# Tuning a nanobody against a CENP-V/GFA domain protein

One threonine, on a loop of the target, touches all three CDR loops of the starting nanobody. The target is a CENP-V/GFA domain-containing protein from Halomonadaceae. All structures and binding effects here are inferred by computation, not observed in experiments.

Target sequence: MKGECLCGEIKFEIEGELPNFYQCHCSLCRKATGSASNTATFVKADSFRWHSGQSKISTFQKPTGYRNDFCSVCGSLVPNQLRDTELVWVPAGLLNDETVSQISIHLHLSSSASWASESDGCVRLDGGPDSFESLNQVLQKPSR

Starting nanobody: EVQLVESGGGLVQAGGSLRLSCVASGISGPPVLVAWYRQPPGNERDWVATISFIGTEYADSVKGRFTVSRDNAKNTLYLQMNSLEPEDTATYYCWDDDRRIWGQGTLVTVSS

Co-folded model of the target and the binder:
């Protein structure tokens, strides 16, 4: 299994079969991703290797210890080894290859964002919108 | 409403031990990340220790003396404080980093 950041500067590989993924809905994960959740897994350090770009990894850590490693060029969250463990945290979105692995657990649903559920009548498209204008119209709230 | 309530503070002689509790109410299941902070008299709140699903961390000043743990069935976090010194005197607070809420605090006084 190969993975890379958005700009491709950071590349890694995981040997063997991937575990399933968790999806965490806590506010820390939402702020770290700028999204509704963080989808990730843990792999053994001896199955993980960097191919390139480790010098481009920057770290942010809250005083409480919550840590983000990210590409200094493109901002993608990237894998990091958990302190005092033989585990590497892996964000699922960076993985390039197809896998049978699935999301098997949701964490901290009680902390989910109020906006994370779909509205009634949510529009579903197989591809992108016809235009930015058509997208923007769908995003407007109805008048009362 | 989510609330954090600390307890277990008191007066103890130097070299003694105390166990603080932080009870979380109004939530389902363990918090994402809870930290212990302390505020010495006349000073700012200082980080002490953290527990999350990935593990525990400690400030250098308390490593080897303090241990953080949790009891998920009681939705309670603990701070075991051993080998207490007068400089450990402070009001101790728990902090839910996900919800950004403080407890009310519990006072620890360590006498020489």

Numbering runs sequentially along each chain, without an antibody scheme. That threonine is the target's Thr64. Every substitution is in the binder, and each variant is built on and compared with the working design, the best one so far.

1. In the variant with P30T and V32A, both in CDR1, the predicted interaction is strengthened. Ala32 still packs against the target's Cys26 and His108, while position 30 still only grazes His108. The binder's Phe53 gains contact with the target's Tyr22 and Leu107, although its Glu57 loses a salt bridge to the target's Arg83. A smaller side chain may let the binder settle differently, but neither substitution is tested alone. This becomes the working design.

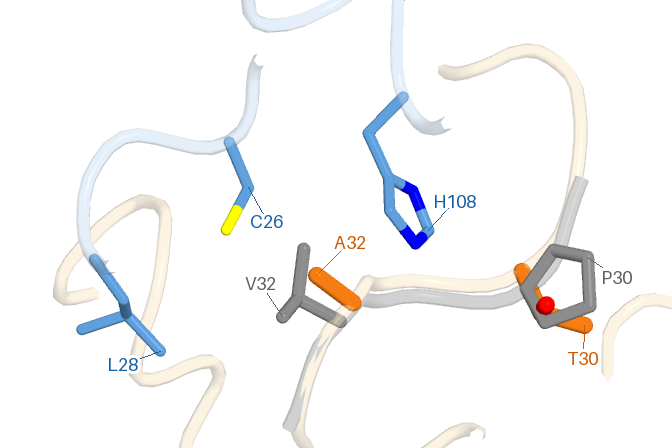
V32A and P30T near the target's Cys26, Leu28 and His108, with old side chains gray, new ones orange and target residues blue. Only one of the repeated predictions is pictured each time, with dashes for its possible hydrogen bonds; some don't hold up in repeat predictions, and the text doesn't count them.

2. With E57G and Y58T in CDR2, predicted affinity holds about level. Glu57 only brushes the target's Gln61, Thr64 and Gly65, and glycine makes no steady contact. Position 58 makes none before or after, so there seems little to lose. The working design stays.

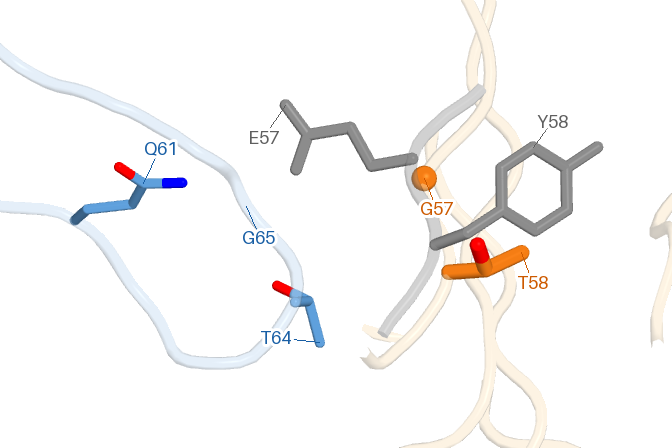
E57G and Y58T with the target's Gln61, Thr64 and Gly65.

3. On this prediction, A35P in CDR1 and D97L in CDR3 would make binding far weaker. The variant cannot be placed reliably on the target. The original Asp97 packs against the target's Leu28 and Thr64, hydrogen-bonds to Thr64 and forms a salt bridge with Lys62. Leucine can supply neither polar interaction. Proline could also distort the backbone at 35, where alanine just reaches Thr64. Both are dropped.

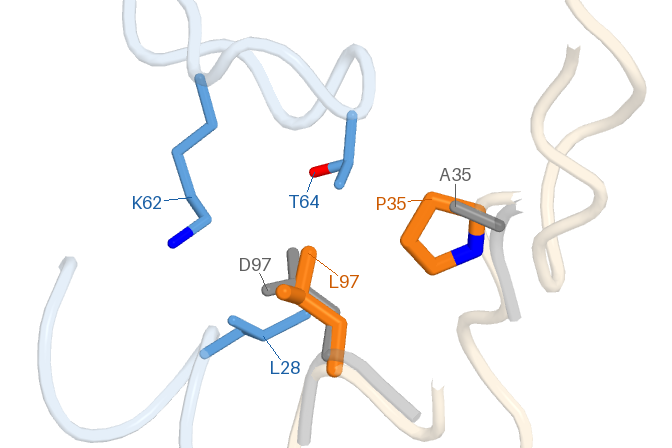
D97L and A35P, laid onto the earlier design's pose, with the target's Leu28, Lys62 and Thr64.

4. Against the working design, P31L in CDR1 with D97K is predicted to be far worse. No dependable pose emerges. Pro31 has only a glancing contact with the target's His108, whereas lysine at 97 would put a positive charge where aspartate pairs with the target's Lys62. Repulsion is a plausible contributor, and the pair is set aside.

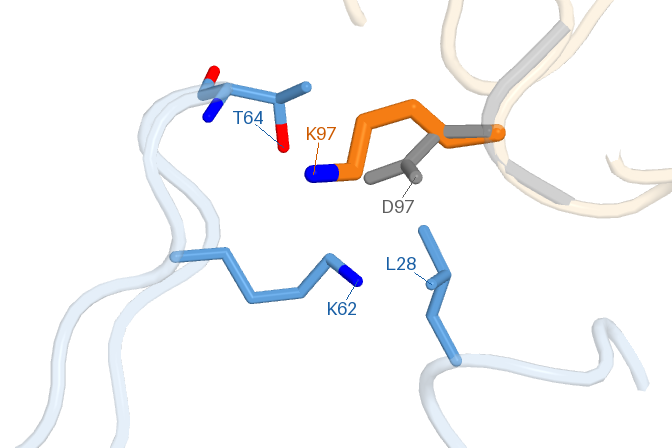
D97K, laid onto the earlier design's pose, beside the target's Leu28, Lys62 and Thr64.

5. As a result of E57L and CDR3's D98E, the binder gains predicted affinity. Leu57 packs against the target's Gly65 and Arg83, where glutamate barely made contact. Glu98, one carbon longer than aspartate, keeps side-chain hydrogen bonds to the target's Ser27 and Ser111 and extends its packing from Cys26 to Leu28. The binder's framework Lys63 also forms a salt bridge with the target's Asp84. These gains appear to outweigh some lost contacts, including the binder's Arg99 bond to the target's Ser110. Both substitutions are carried forward.

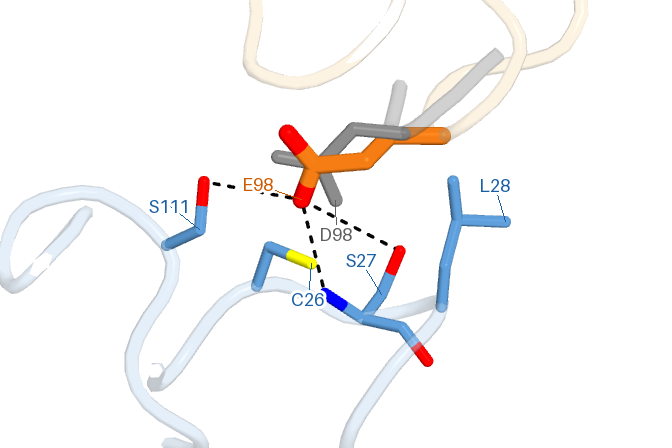
D98E among the target's Cys26, Ser27, Leu28 and Ser111.

6. Were the binder to take on L57I and D97R, the expected result would be a large loss of binding. The model finds no trustworthy arrangement for the complex. Isoleucine keeps position 57 hydrophobic, but arginine, like lysine, would face the target's Lys62 with the same charge, making it the likelier cause. Neither is kept.

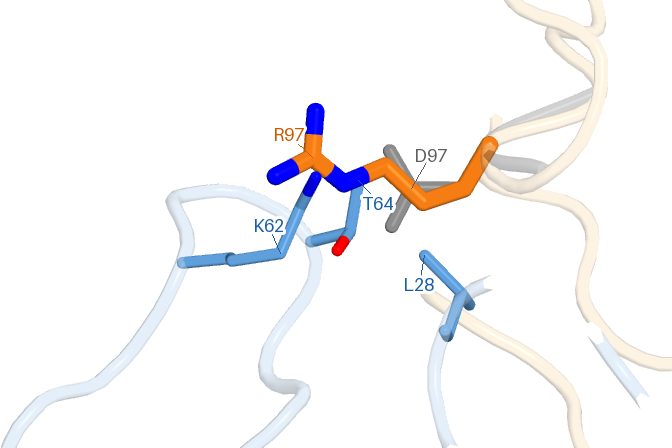
D97R, laid onto the earlier design's pose, near the target's Leu28, Lys62 and Thr64.

7. In the variant with T30S and CDR3's R100E, the modelled interaction is stronger. Ser30 makes a backbone hydrogen bond to the target's His108, which threonine only skimmed, and the binder's Ser28 makes another to the target's Ser110. The binder's Arg99 lets go of the target's Ser111. Position 100 has no steady contact either way, so any effect of its charge reversal is presumably indirect. The working design takes both.

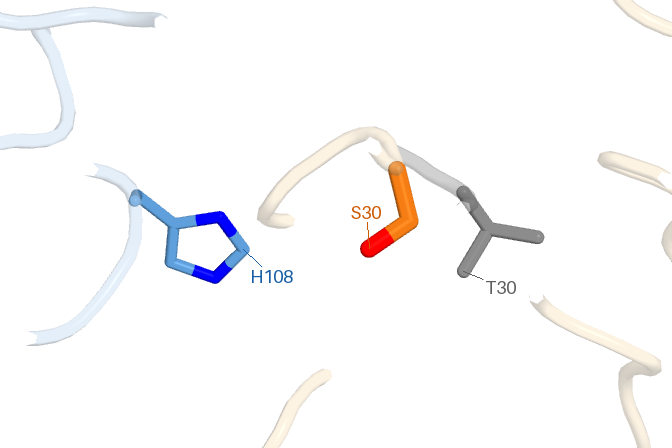
T30S beside the target's His108.

8. With W95N and D97W in CDR3, predicted affinity falls sharply. The binder's position becomes uncertain. Trp95 only lightly touches the target's Thr64, though it may help support CDR3. Tryptophan at 97 adds bulk and removes the charge that pairs with the target's Lys62. The variant is discarded.

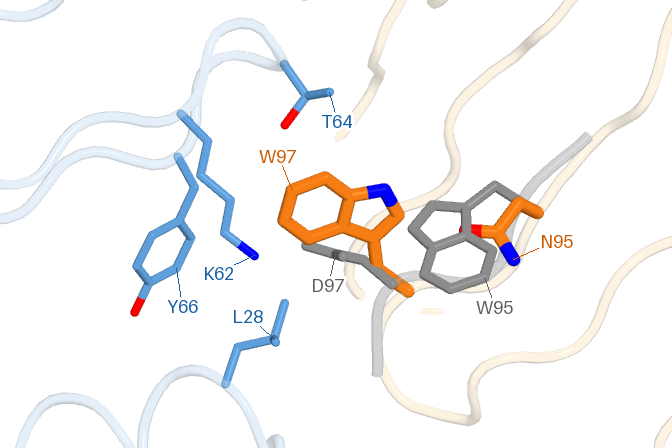
D97W and W95N with the target's Leu28, Lys62, Thr64 and Tyr66.

9. On this prediction, A32S and CDR2's I54R would leave binding much the same. Serine, still small, keeps alanine's packing against the target's Cys26 and His108. Position 54 trades the target's Leu82 for Phe42, apparently an even exchange. The working design is unchanged.

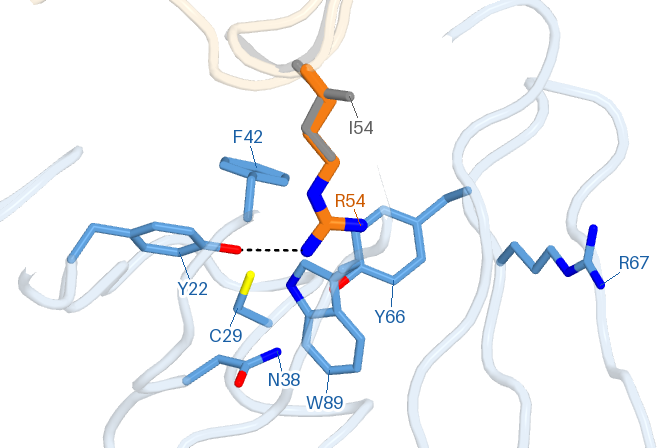
I54R with the target's Tyr22, Cys29, Asn38, Phe42, Tyr66, Arg67 and Trp89.

10. Compared with the working design, T50G and L57F in CDR2 give far worse predicted binding. Thr50 hydrogen-bonds to the backbone of the target's Thr64, and glycine has no hydroxyl to do so. Phe57 rests on the target's Gly65 as leucine does. The missing bond is the clearest explanation, though the larger ring could contribute. Both are left behind.

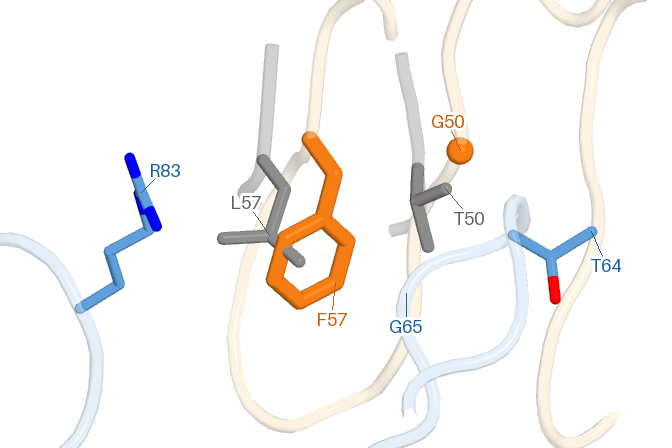
L57F and T50G near the target's Thr64, Gly65 and Arg83.

11. As a result of CDR2's F53M and D97S, much predicted affinity is lost. Met53 keeps the phenylalanine's contacts with the target's Tyr22 and Leu107. Ser97 still touches the target's Leu28, but loses both the Lys62 salt bridge and the Thr64 hydrogen bond. This suggests that being small and polar is not enough at 97. The pair is dropped.

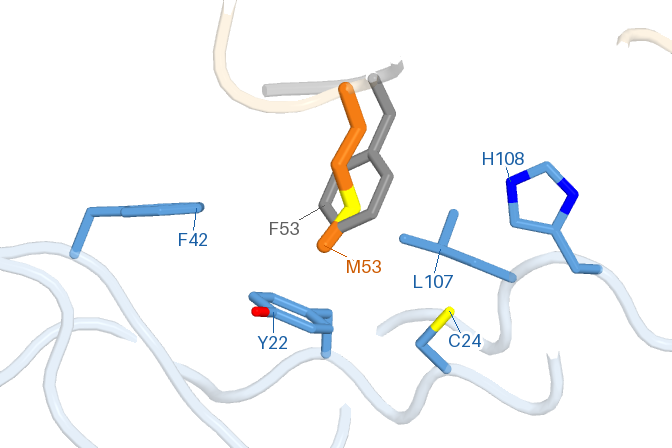
F53M among the target's Tyr22, Cys24, Phe42, Leu107 and His108.

12. Were the binder to adopt G29L in CDR1 and L57E, a large loss of binding would be expected. Returning to glutamate gives up leucine's packing on the target's Gly65. Leu29 loses glycine's faint contact with the target's Ser110, and the neighbouring backbone bonds to Ser110 and His108 disappear. Glycine may allow the loop shape those bonds need. The working design stands.

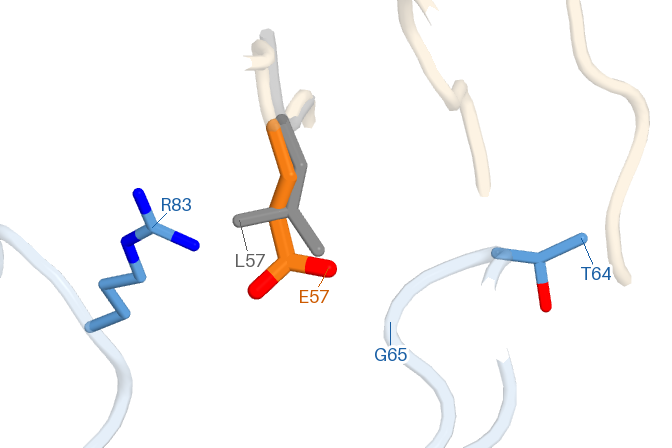
L57E beside the target's Thr64, Gly65 and Arg83.

13. In the G29P and A32G variant, the computed interaction is weakened. Pro29 packs against the target's Ser110, yet both CDR1 backbone bonds vanish again, as does a bond from the binder's Glu98 to the target's Ser27. Without a methyl group, Gly32 leaves the target's Cys26 and hardly reaches His108, so it may be too small. Neither is retained.

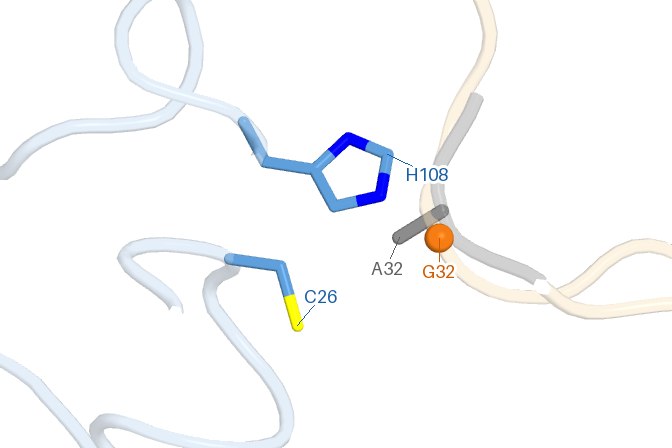
A32G with the target's Cys26 and His108.

14. With F53Y and I54L, predicted affinity stays about where it is. Tyr53 keeps the target's Tyr22 and Leu107 and adds Cys24 and Cys29, while position 54 shifts from the target's Leu82 to Phe42. The extra contacts bring no clear benefit, and the working design stays.

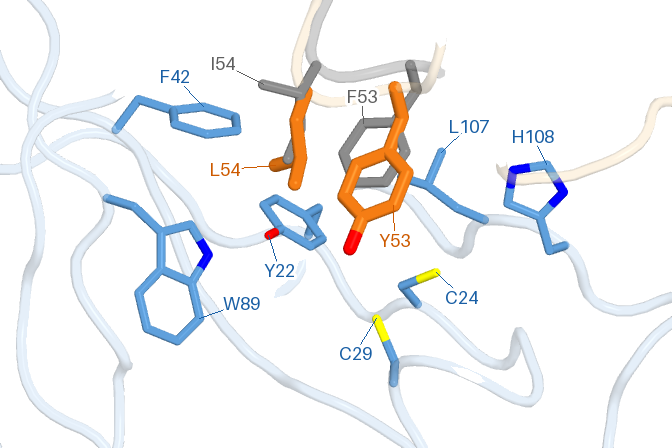
F53Y and I54L with the target's Tyr22, Cys24, Cys29, Phe42, Trp89, Leu107 and His108.

15. On this prediction, S28L and A32W in CDR1 would weaken binding greatly. The binder's Leu28 keeps the backbone bond to the target's Ser110 and adds packing there. Trp32 reaches beyond the target's Cys26 and His108 to its Leu28 and Tyr66, but the binder's Ser30 loses its bond to His108. The large ring may be wedging the loop out of place. The variant is set aside.

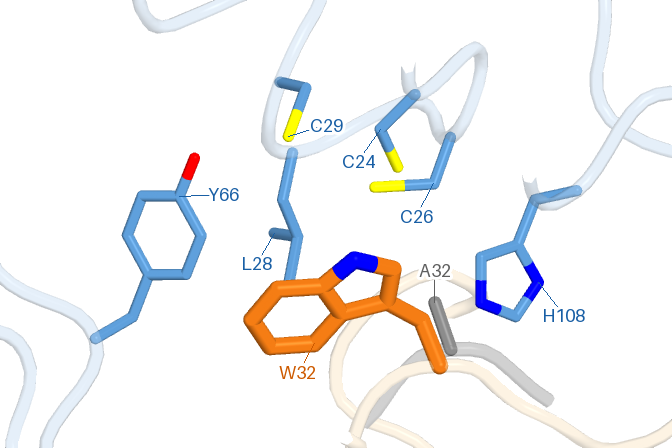
A32W among the target's Cys24, Cys26, Leu28, Cys29, Tyr66 and His108.

16. Next to the working design, L33V in CDR1 with T50H is predicted to be far worse. Leu33 spans the target's Leu28, Thr64 and Tyr66, while the shorter valine reaches only Leu28. His50 keeps the bond to the target's Thr64 backbone and adds packing on Thr64 and Gly65, but the binder's Ser30 loses its His108 bond. Lost hydrophobic contact or crowding by histidine could be responsible. Both are dropped.

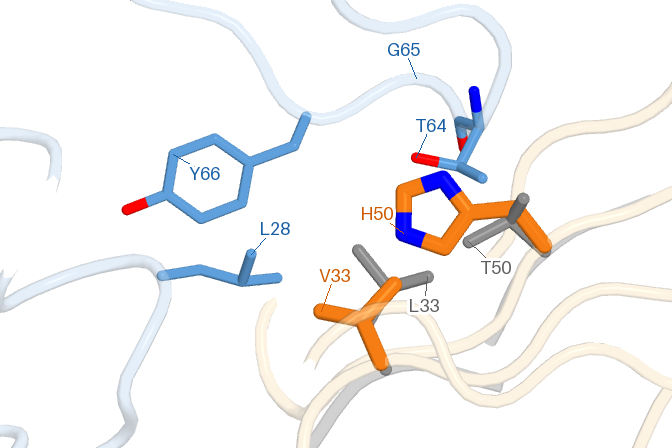
L33V and T50H with the target's Leu28, Thr64, Gly65 and Tyr66.

17. As a result of S30T and L33I, predicted affinity is lost. Restoring threonine removes the backbone bond to the target's His108, mirroring variant 7. Isoleucine keeps the target's Leu28 and Tyr66 but misses Thr64, suggesting that leucine's shape matters as well as its size. The working design is kept.

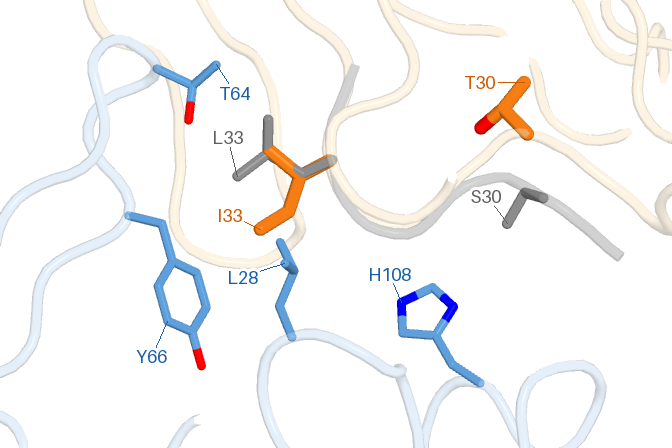
L33I and S30T near the target's Leu28, Thr64, Tyr66 and His108.

18. Were the binder to take on P31S and A32L, binding would be expected to weaken. Ser31 grazes the target's His108 as proline does. Leu32, despite its size, loses alanine's contacts with the target's Cys26 and His108, and the binder's Ser28 loses its bond to the target's Ser110. Leucine probably fits this spot poorly. Neither is carried forward.

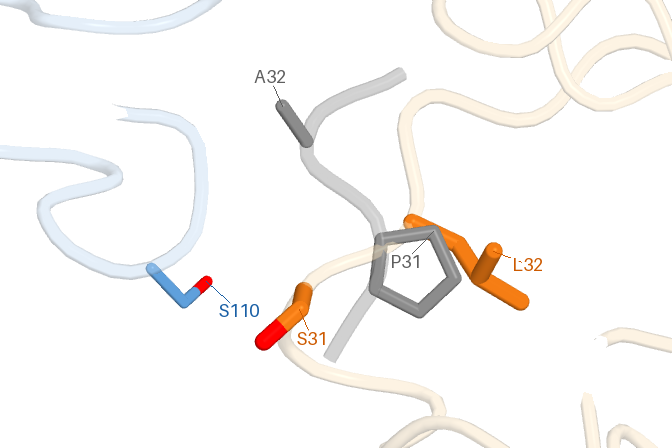
A32L and P31S, with the old binder laid onto the new pose, near the target's Ser110.

The best design overall is variant 7, which differs from the start by P30S, V32A, E57L, D98E and R100E. It is predicted to bind far better, with a confidently modelled interface.

Final nanobody: EVQLVESGGGLVQAGGSLRLSCVASGISGSPALVAWYRQPPGNERDWVATISFIGTLYADSVKGRFTVSRDNAKNTLYLQMNSLEPEDTATYYCWDDEREIWGQGTLVTVSS

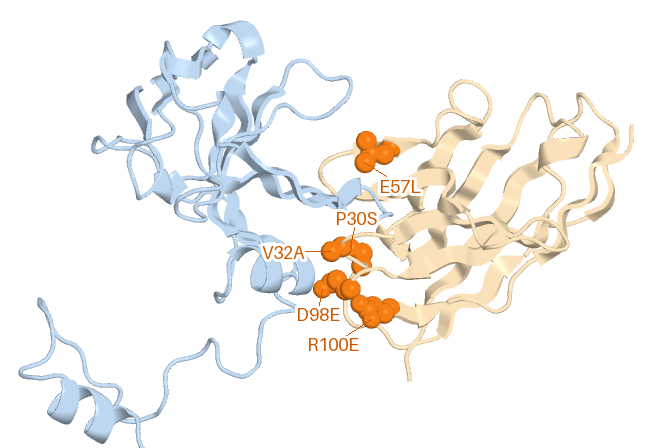
The final complex, with the target pale blue, the binder pale orange and side chains that differ from the start as orange spheres.

What does this target want? Since substitutions come in pairs, single-position preferences remain inferences. The predictions most consistently favor Asp97, which engages the target's Lys62 and Thr64. Every variant replacing it fares far worse, whether the replacement is hydrophobic, positive or small and polar. Around the target's Thr64 they also favor the binder's Leu33 for reach and Thr50 for a compact hydrogen-bonding group, with framework Tyr37 and Trp47 adding packing.

Near the target's Cys26 and His108, the predictions favor a small residue at binder position 32, alanine or perhaps serine, over glycine, leucine or tryptophan. They favor keeping Gly29 and Ser30, with the CDR1 backbone bonded to the target's His108 and Ser110. Glutamate at 98 suits the target's Ser27 and Ser111, and leucine at 57 suits its Gly65. Positions 53 and 54 look more tolerant, with an aromatic ring at 53 covering the target's Tyr22 and Leu107. Above all, the predictions argue against giving up these salt bridges and hydrogen bonds for extra bulk.